# Substitutions in a minibinder against Thiothrix FliJ

The target is FliJ from Thiothrix, a helical protein of the flagellar export apparatus. The sequence used here may cover only one domain.

Target sequence: MSLVELQKIRERRLEKKQTEVMQCKQAVLNAERHLAQTIIKVDQFRQFRLNHQEELFKGLQTQICTPQVMQEYQTKLFALAQQEEQLRAAIPTAQNLLEQANQVLTKIRAEMNALAMKNEKTKEIVETQHKADIQLALYVEQNQDP

The binding site runs along two helices and the loop between them, and presents a mix of charged, polar and hydrophobic side chains. The binder is a helical minibinder of 91 residues.

Starting binder sequence: SDEFVALDSGEATIEEFAEAMDHAENYTYPDLPAIFSQFVQNLMKKFQAAGDTERLEALQEKFQEISRSLRGQKSEVVEAFREISREFAGQ

Co-folded model of the target and the binder:
């Protein structure tokens, strides 16, 4: 296998790895969007819960509060709190997915950088050989024309 | 710390409710009235389980009176808690 053929193989491998890096970057962006959307859903539900709890308490002020009425009110509040907790529990999961995506990106970038260094060394060797070949050809040509 | 924290419904102690009221500044409306209502509901369950209909009816009347006058200020809710606690939970 010639040095030029080796250079072409290494360039193709670098191009493939560059594509993998872009794919990993997109995965990080997707994980970031997912985390942001998860936080927004929690914030939106919290605002709904606070407003709805106020409405429920105002309704309580307009009636005789028997044990049954109080139980129904507290059951509704508990359900709201449980729903908010369930939504909030998704945040650590989304954070872990983002961290995992970042770790993969870091690994793939390191692999790409290593290939780029190998490609640069191969280019230097091929360029040095080419310059030597040109210099030899020029010398031979000058010394063969009488 | 700024979020509504539901106290355990049937087994929350007076000390747990008092702790919440001592830190009333950490709550937003309507969380304090909700916590106060939970305390009252726990007392109603206690009196109902004991068959103490006299205290249960007195508590219902007192809560209705107090809740209709509440305007959502934190100090009013804390005072309502203390008034009910003194009258019905001082045993």
């Amino acid at each position: 296998m010639s040095l030029v053929e080796l250079q072409k193989i290494r360039e193709r491998r670098l191009e493939k790895k560059q594509t993998e890096v872009m794919q990993c970057k997109q995965a990080v962006l997707n994980a970031e969007r997912h985390l942001a959307q998860t936080i927004i859903k929690v914030d939106q539900f919290r605002q709904f819960r606070l407003n709805h709890q106020e409405e429920l308490f105002k309704g309580l002020q307009t009636q005789i509060c028997t044990p049954q009425v109080m139980q129904e009110y507290q059951t509704k509040l508990f359900a709201l709190a449980q729903q908010e907790e369930q939504l909030r529990a998704a945040i650590p999961t989304a954070q872990n997915l983002l961290e995992q995506a970042n770790q993969v990106l870091t690994k793939i970038r390191a692999e790409m950088n290593a290939l780029a260094m190998k490609n640069e060394k191969t280019k230097e060797i091929v360029e040095t050989q080419h310059k030597a070949d040109i210099q030899l050809a020029l010398y031979v040509e000058q010394n063969q024309d009488p | 710390s700024d979020e509504f924290v539901a106290l355990d419904s049937g087994e929350a102690t007076i000390e747990e409710f008092a702790e919440a009221m001592d830190h009333a500044e950490n709550y937003t409306y309507p969380d304090l009235p909700a916590i106060f209502s939970q305390f009252v509901q726990n007392l109603m369950k206690k009196f109902q389980a004991a068959g103490d209909t006299e205290r249960l009816e007195a508590l219902q009347e007192k809560f209705q009176e107090i809740s209709r006058s509440l305007r959502g200020q934190k100090s009013e809710v804390v005072e309502a808690f203390r008034e009910i606690s003194r009258e019905f939970a001082g045993q």

Every statement about binding comes from a computed assessment of a modelled interface, so neither structures nor outcomes are measured. Each design makes one substitution in the binder and is compared with the parent sequence, meaning the best design up to that point.

## Asp2Lys

Asp2Lys, in binder helix 1, is predicted to boost binding greatly. The aspartate only grazes target Arg46, and the lysine has no consistent partner. Elsewhere, binder Phe63 loses contact with target Leu60. These contacts do not explain the gain. Lys2 becomes part of the parent sequence.

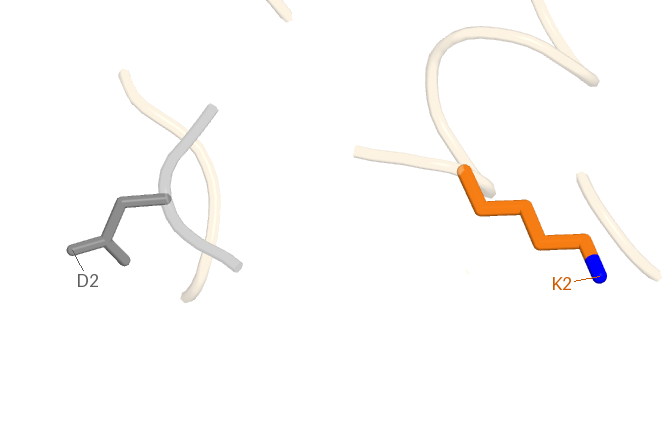
Asp2Lys, with the old binder laid onto the new pose, the old side chain in gray and the new in orange; target residues, blue in other close-ups, are too distant to be drawn. Here and below, any dashes link polar atoms that lie close in one sampled model; a bond that most other predictions lack is treated as absent in the text.

## Gln48Tyr

In helix 3, Gln48Tyr is predicted to diminish binding sharply. The glutamine rests against target Pro67, whereas the tyrosine design cannot be placed reliably on the target. A rigid aromatic ring may fit poorly where a slimmer, flexible side chain meets the proline. The parent sequence keeps Gln48.

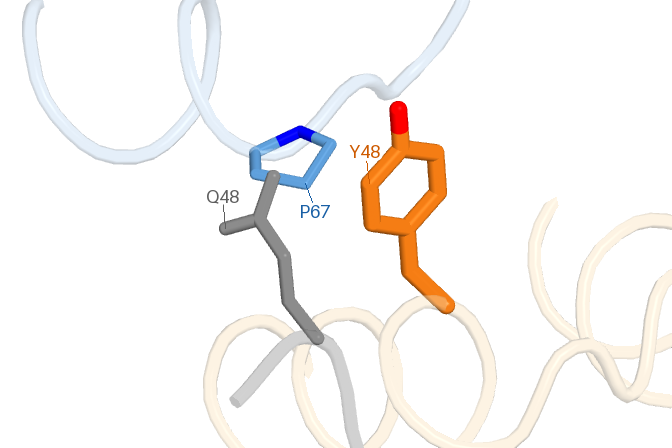
Gln48Tyr beside target Pro67.

## Phe63Trp

The helix 4 substitution Phe63Trp is predicted to diminish binding by a wide margin. Phenylalanine sits against target Cys65 and Met70, whose sulfur-containing side chains are good partners for an aromatic ring. With tryptophan, the binding mode becomes uncertain, perhaps because the larger indole has no room. Phe63 stays.

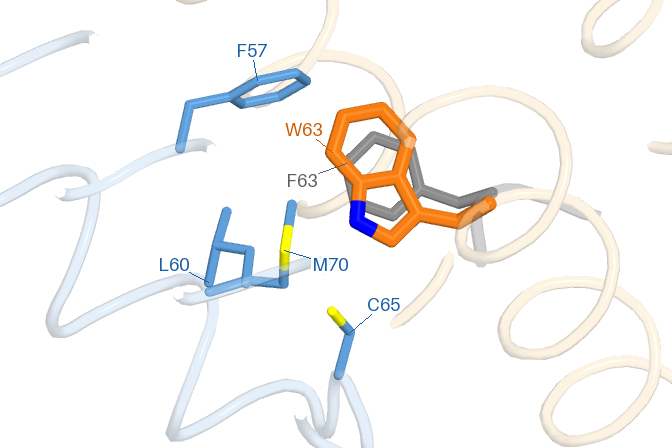
Phe63Trp with target Phe57, Leu60, Cys65 and Met70.

## Gln48Phe

Gln48Phe is predicted to diminish binding severely and is not kept. Glutamine's contact with target Pro67 again gives way to an ill-defined complex. Since phenylalanine and tyrosine fare alike, the ring is a likelier cause than the tyrosine hydroxyl.

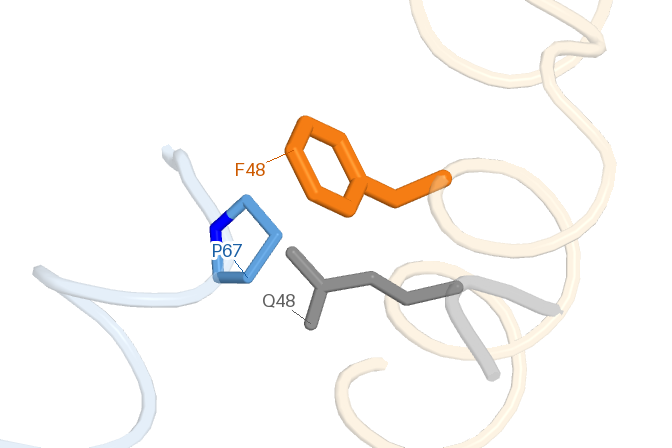
Gln48Phe next to target Pro67.

## Leu32Ala

Shortening a helix 3 side chain with Leu32Ala is predicted to diminish binding greatly. The leucine has no persistent contact with the target, yet the alanine design lacks a dependable docking position. Interface contacts do not account for this, though leucine may support the binder's own fold. Leu32 is retained.

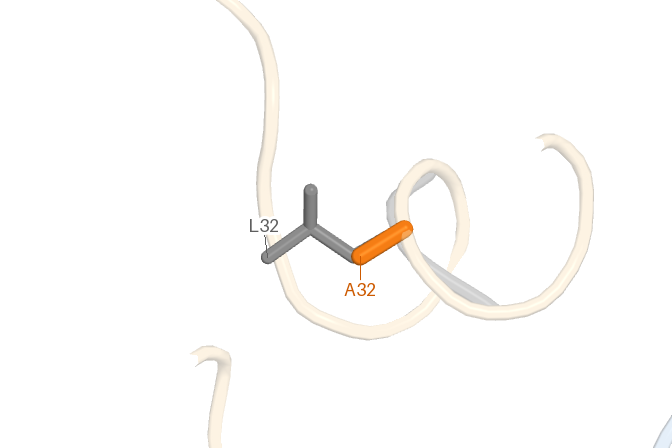
Leu32Ala, with no target residue near enough to be drawn.

## Met44Phe

Met44Phe, also in helix 3, is predicted to diminish binding markedly. Methionine lies against target Pro67 and Met70, and no trustworthy arrangement emerges with phenylalanine. A flexible, unbranched chain can probably follow this hydrophobic surface more closely than a flat ring. The parent sequence is unchanged.

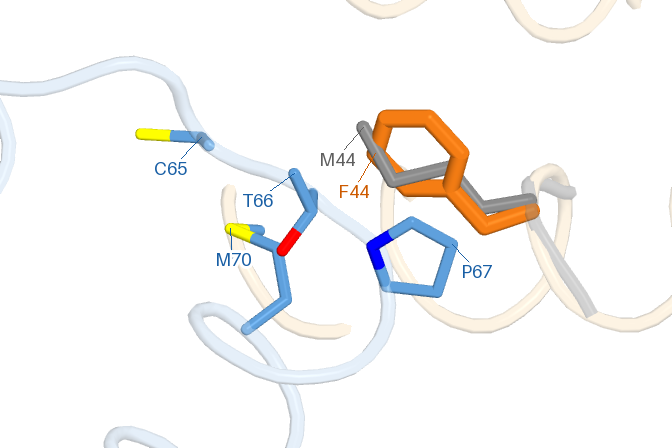
Met44Phe laid onto the earlier design's pose, with target Cys65, Thr66, Pro67 and Met70.

## Pro33Arg

The helix 3 substitution Pro33Arg is predicted to boost binding. Proline touches target Phe57; arginine preserves that contact and adds a salt bridge to target Glu54. Its long aliphatic stem and charged tip seem well suited to an aromatic residue beside an acidic one.

Other contacts shift too, so the salt bridge may not be the whole explanation. Binder Ser37 trades its contact with target Tyr73 for a backbone hydrogen bond to Gln74, and binder Phe63 regains target Leu60. Binder Thr28 leaves target Leu50, and binder Asp31 loses its hydrogen bond to target Gln53. Arg33 is carried forward.

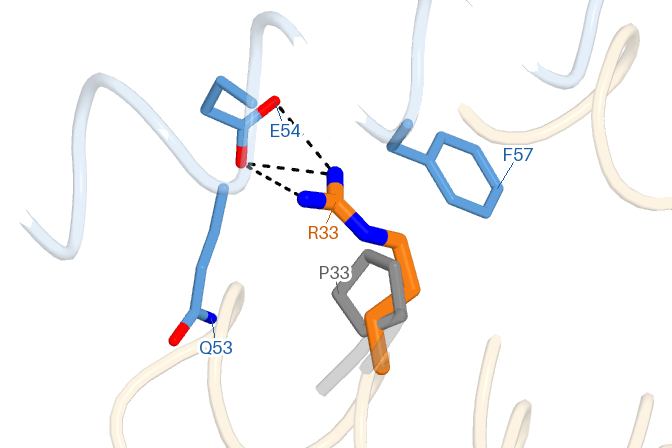
Pro33Arg with target Gln53, Glu54 and Phe57.

## Ala34Leu

At the next position, Ala34Leu is predicted to diminish binding. Alanine only brushes target Gln53, Gln74 and Leu77. Leucine makes fuller contact with Leu77, but binder Pro30 separates from target Leu50, and the salt bridge between binder Asp31 and target Arg49 breaks. The added bulk may push this end of helix 3 away from the target. Ala34 remains.

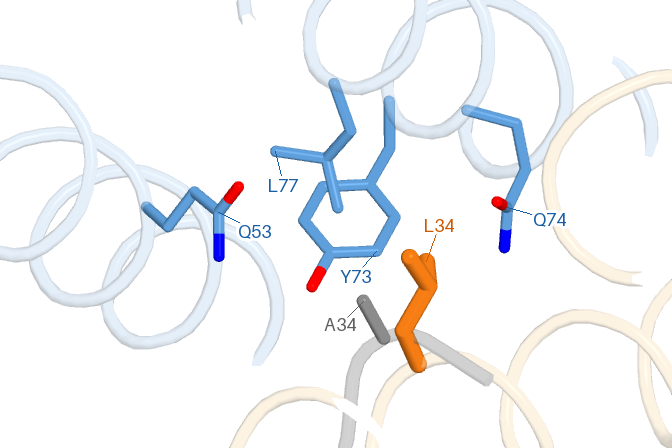
Ala34Leu among target Gln53, Tyr73, Gln74 and Leu77.

## Asp31Glu

Asp31Glu is predicted to diminish binding steeply. The helix 3 aspartate forms a salt bridge with target Arg49, which glutamate hardly engages. The charge is the same, so the extra methylene probably puts the carboxylate out of position. The parent sequence keeps Asp31.

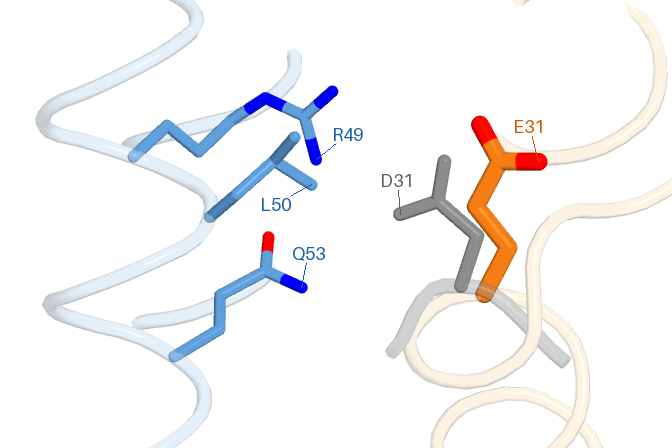
Asp31Glu with target Arg49, Leu50 and Gln53.

## Val5Tyr

In helix 1, Val5Tyr is predicted to leave binding about the same. Both side chains lean on target Ala81, so the larger ring finds no new partner. Binder Ser37 loses its backbone hydrogen bond to target Gln74, with little apparent net cost. The substitution is not adopted.

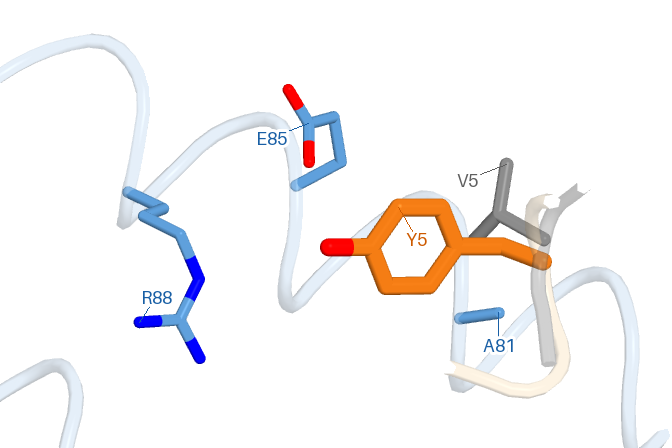
Val5Tyr near target Ala81, Glu85 and Arg88.

## Met44Trp

Met44Trp is predicted to diminish binding drastically. In place of methionine's fit against target Pro67 and Met70, there is no well-defined complex. Together with the phenylalanine design, this suggests that the space does not accommodate a bulky aromatic group. Met44 stays.

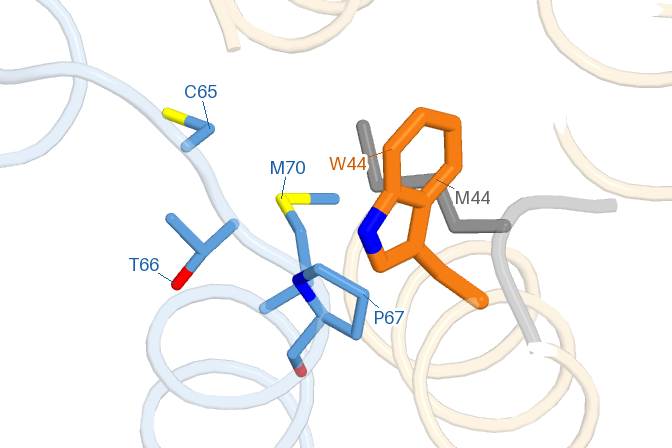
Met44Trp overlaid on the earlier design's pose, with target Cys65, Thr66, Pro67 and Met70.

## Glu3Ala

Removing a helix 1 charge with Glu3Ala is predicted to diminish binding greatly. The glutamate forms salt bridges with target Arg46 and Arg49, although it also lies near the like charge of target Glu84. The alanine design has no reliable placement, possibly because a methyl group cannot pair with any of these charged residues. Glu3 is retained.

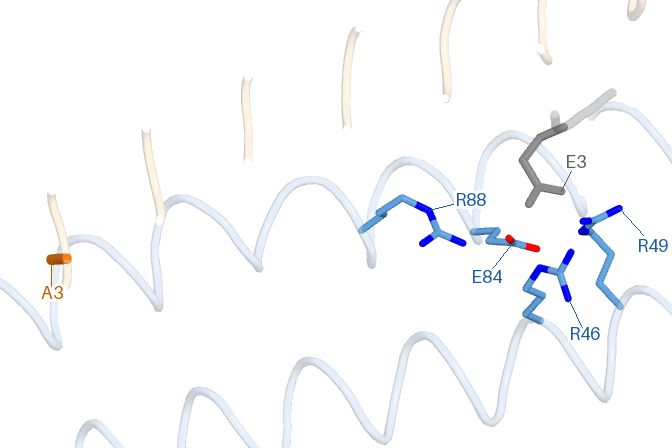
Glu3Ala laid onto the earlier design's pose, with target Arg46, Arg49, Glu84 and Arg88.

## Glu3Arg

Reversing that charge with Glu3Arg is predicted to have little effect on binding. Arginine gives up the salt bridges to target Arg46 and Arg49 and pairs with target Glu84, while approaching the like charge of target Arg88. This mixed patch appears to accept a long side chain of either charge, offering each both attraction and repulsion. The parent sequence keeps Glu3.

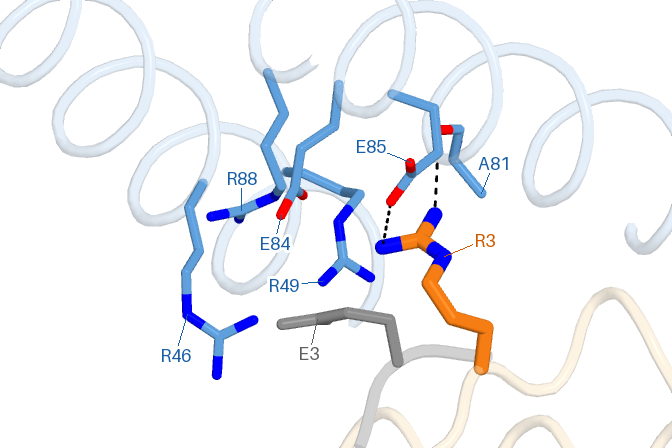
Glu3Arg with target Arg46, Arg49, Ala81, Glu84, Glu85 and Arg88.

## Arg68Thr

Arg68Thr, in helix 4, is predicted to diminish binding. Arginine donates a hydrogen bond to the backbone of target Gln61. Threonine still touches that residue but makes no such bond, probably because it is too short. Arg68 remains.

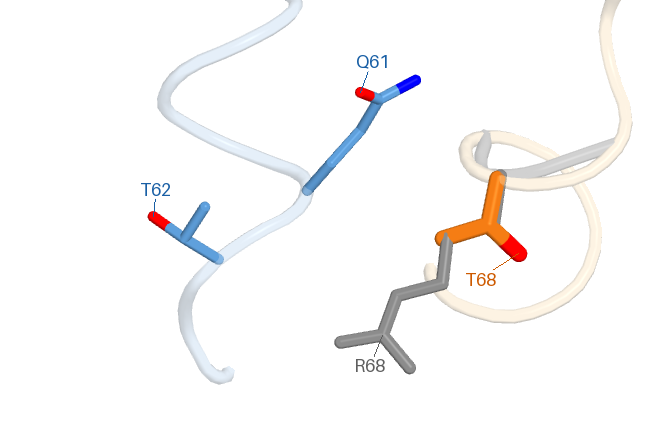
Arg68Thr beside target Gln61 and Thr62.

## Ser37Trp

Ser37Trp is predicted to diminish binding heavily and is set aside. The serine, in helix 3, lies close enough to form a backbone hydrogen bond with target Gln74. How the tryptophan design would dock is unresolved, and a likely reason is that so large a ring keeps the helices apart.

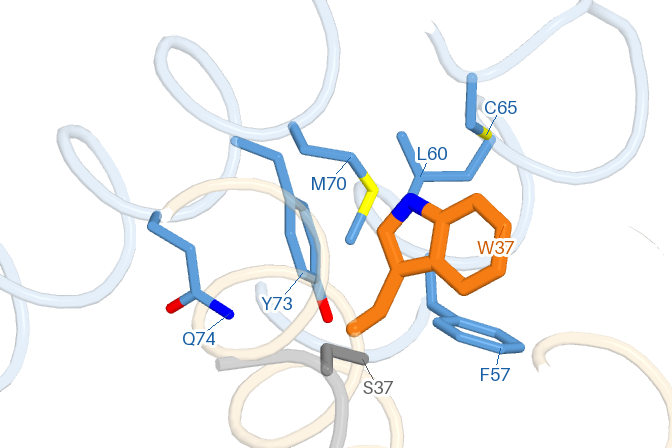
Ser37Trp overlaid on the earlier design's pose, with target Phe57, Leu60, Cys65, Met70, Tyr73 and Gln74.

## Asp8Leu

In helix 1, Asp8Leu is predicted to boost binding. Aspartate sets a charged side chain against target Phe78, whereas leucine nestles against both Leu77 and Phe78. It plausibly covers this hydrophobic patch without the cost of stripping water from a carboxylate.

Nearby, binder Val5 gains contact with target Phe78 and Gln82, and binder Lys2 with target Glu85. Binder Ser37 loses its backbone hydrogen bond to target Gln74, and binder Leu70 parts from target Phe57. Leu8 joins the parent sequence.

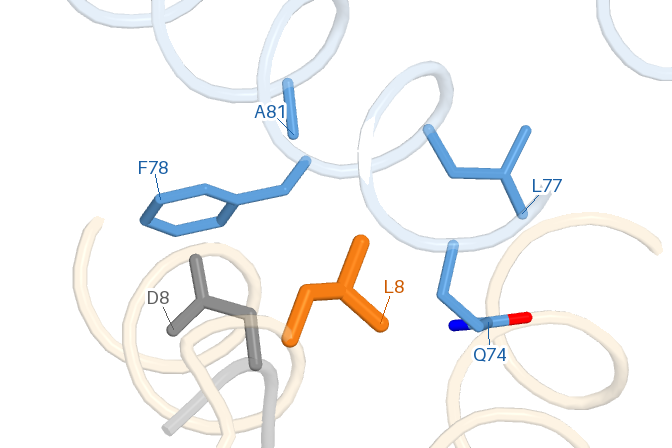
Asp8Leu with target Gln74, Leu77, Phe78 and Ala81.

## Lys2Ser

With Lys2Ser, predicted binding is essentially unchanged. Lysine lies along target Glu85, and serine makes a backbone hydrogen bond to the same residue. A positive charge at this position therefore seems unnecessary in this parent sequence. Lys2 is kept.

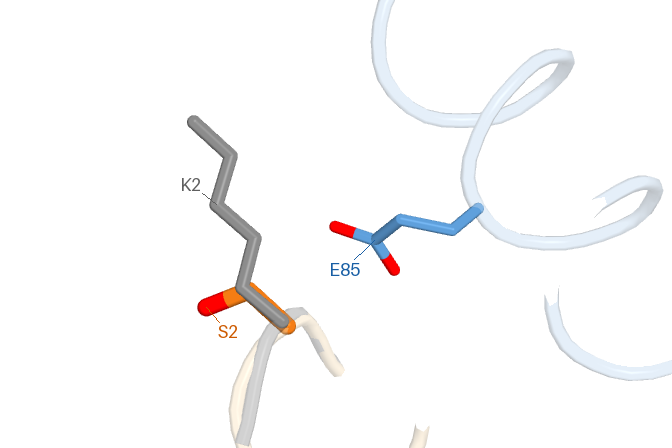
Lys2Ser beside target Glu85.

## The resulting design

The best design in the series carries Asp2Lys, Asp8Leu and Pro33Arg. Together, these substitutions are predicted to boost binding greatly over the starting sequence, and the interface is modelled with confidence.

Final binder sequence: SKEFVALLSGEATIEEFAEAMDHAENYTYPDLRAIFSQFVQNLMKKFQAAGDTERLEALQEKFQEISRSLRGQKSEVVEAFREISREFAGQ

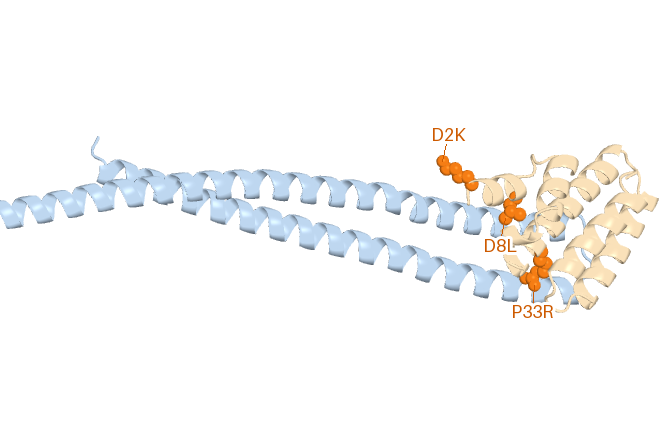
The whole final complex, with the target in pale blue, the binder in pale orange and the side chains from Asp2Lys, Asp8Leu and Pro33Arg as orange spheres.

## What FliJ wants from a binder

The predictions favor hydrophobic side chains sized to fit the region around the target's loop. Binder Met44 covers target Pro67 and Met70, and binder Phe63 meets target Leu60, Cys65 and Met70, with binder Gln48 also flanking the proline. Farther along the site, target Leu77 and Phe78 favor leucine over aspartate at binder position 8.

Among polar contacts, the predictions reward reach as well as charge: a short acid at binder position 31 for target Arg49, arginine at 33 for target Glu54 and Phe57, and arginine at 68 for the backbone of target Gln61. Binder position 3 accepts glutamate or arginine but not alanine. Position 5 tolerates valine or tyrosine, and position 2 does better with lysine than aspartate, with serine a comparable alternative to lysine.

The predictions disfavor added bulk where the binder already lies close to the target, namely aromatic rings at positions 44 and 48, tryptophan at 37 and 63, and leucine at 34. They also argue against lengthening binder Asp31 or trimming binder Leu32, even though that leucine has no lasting contact with the target.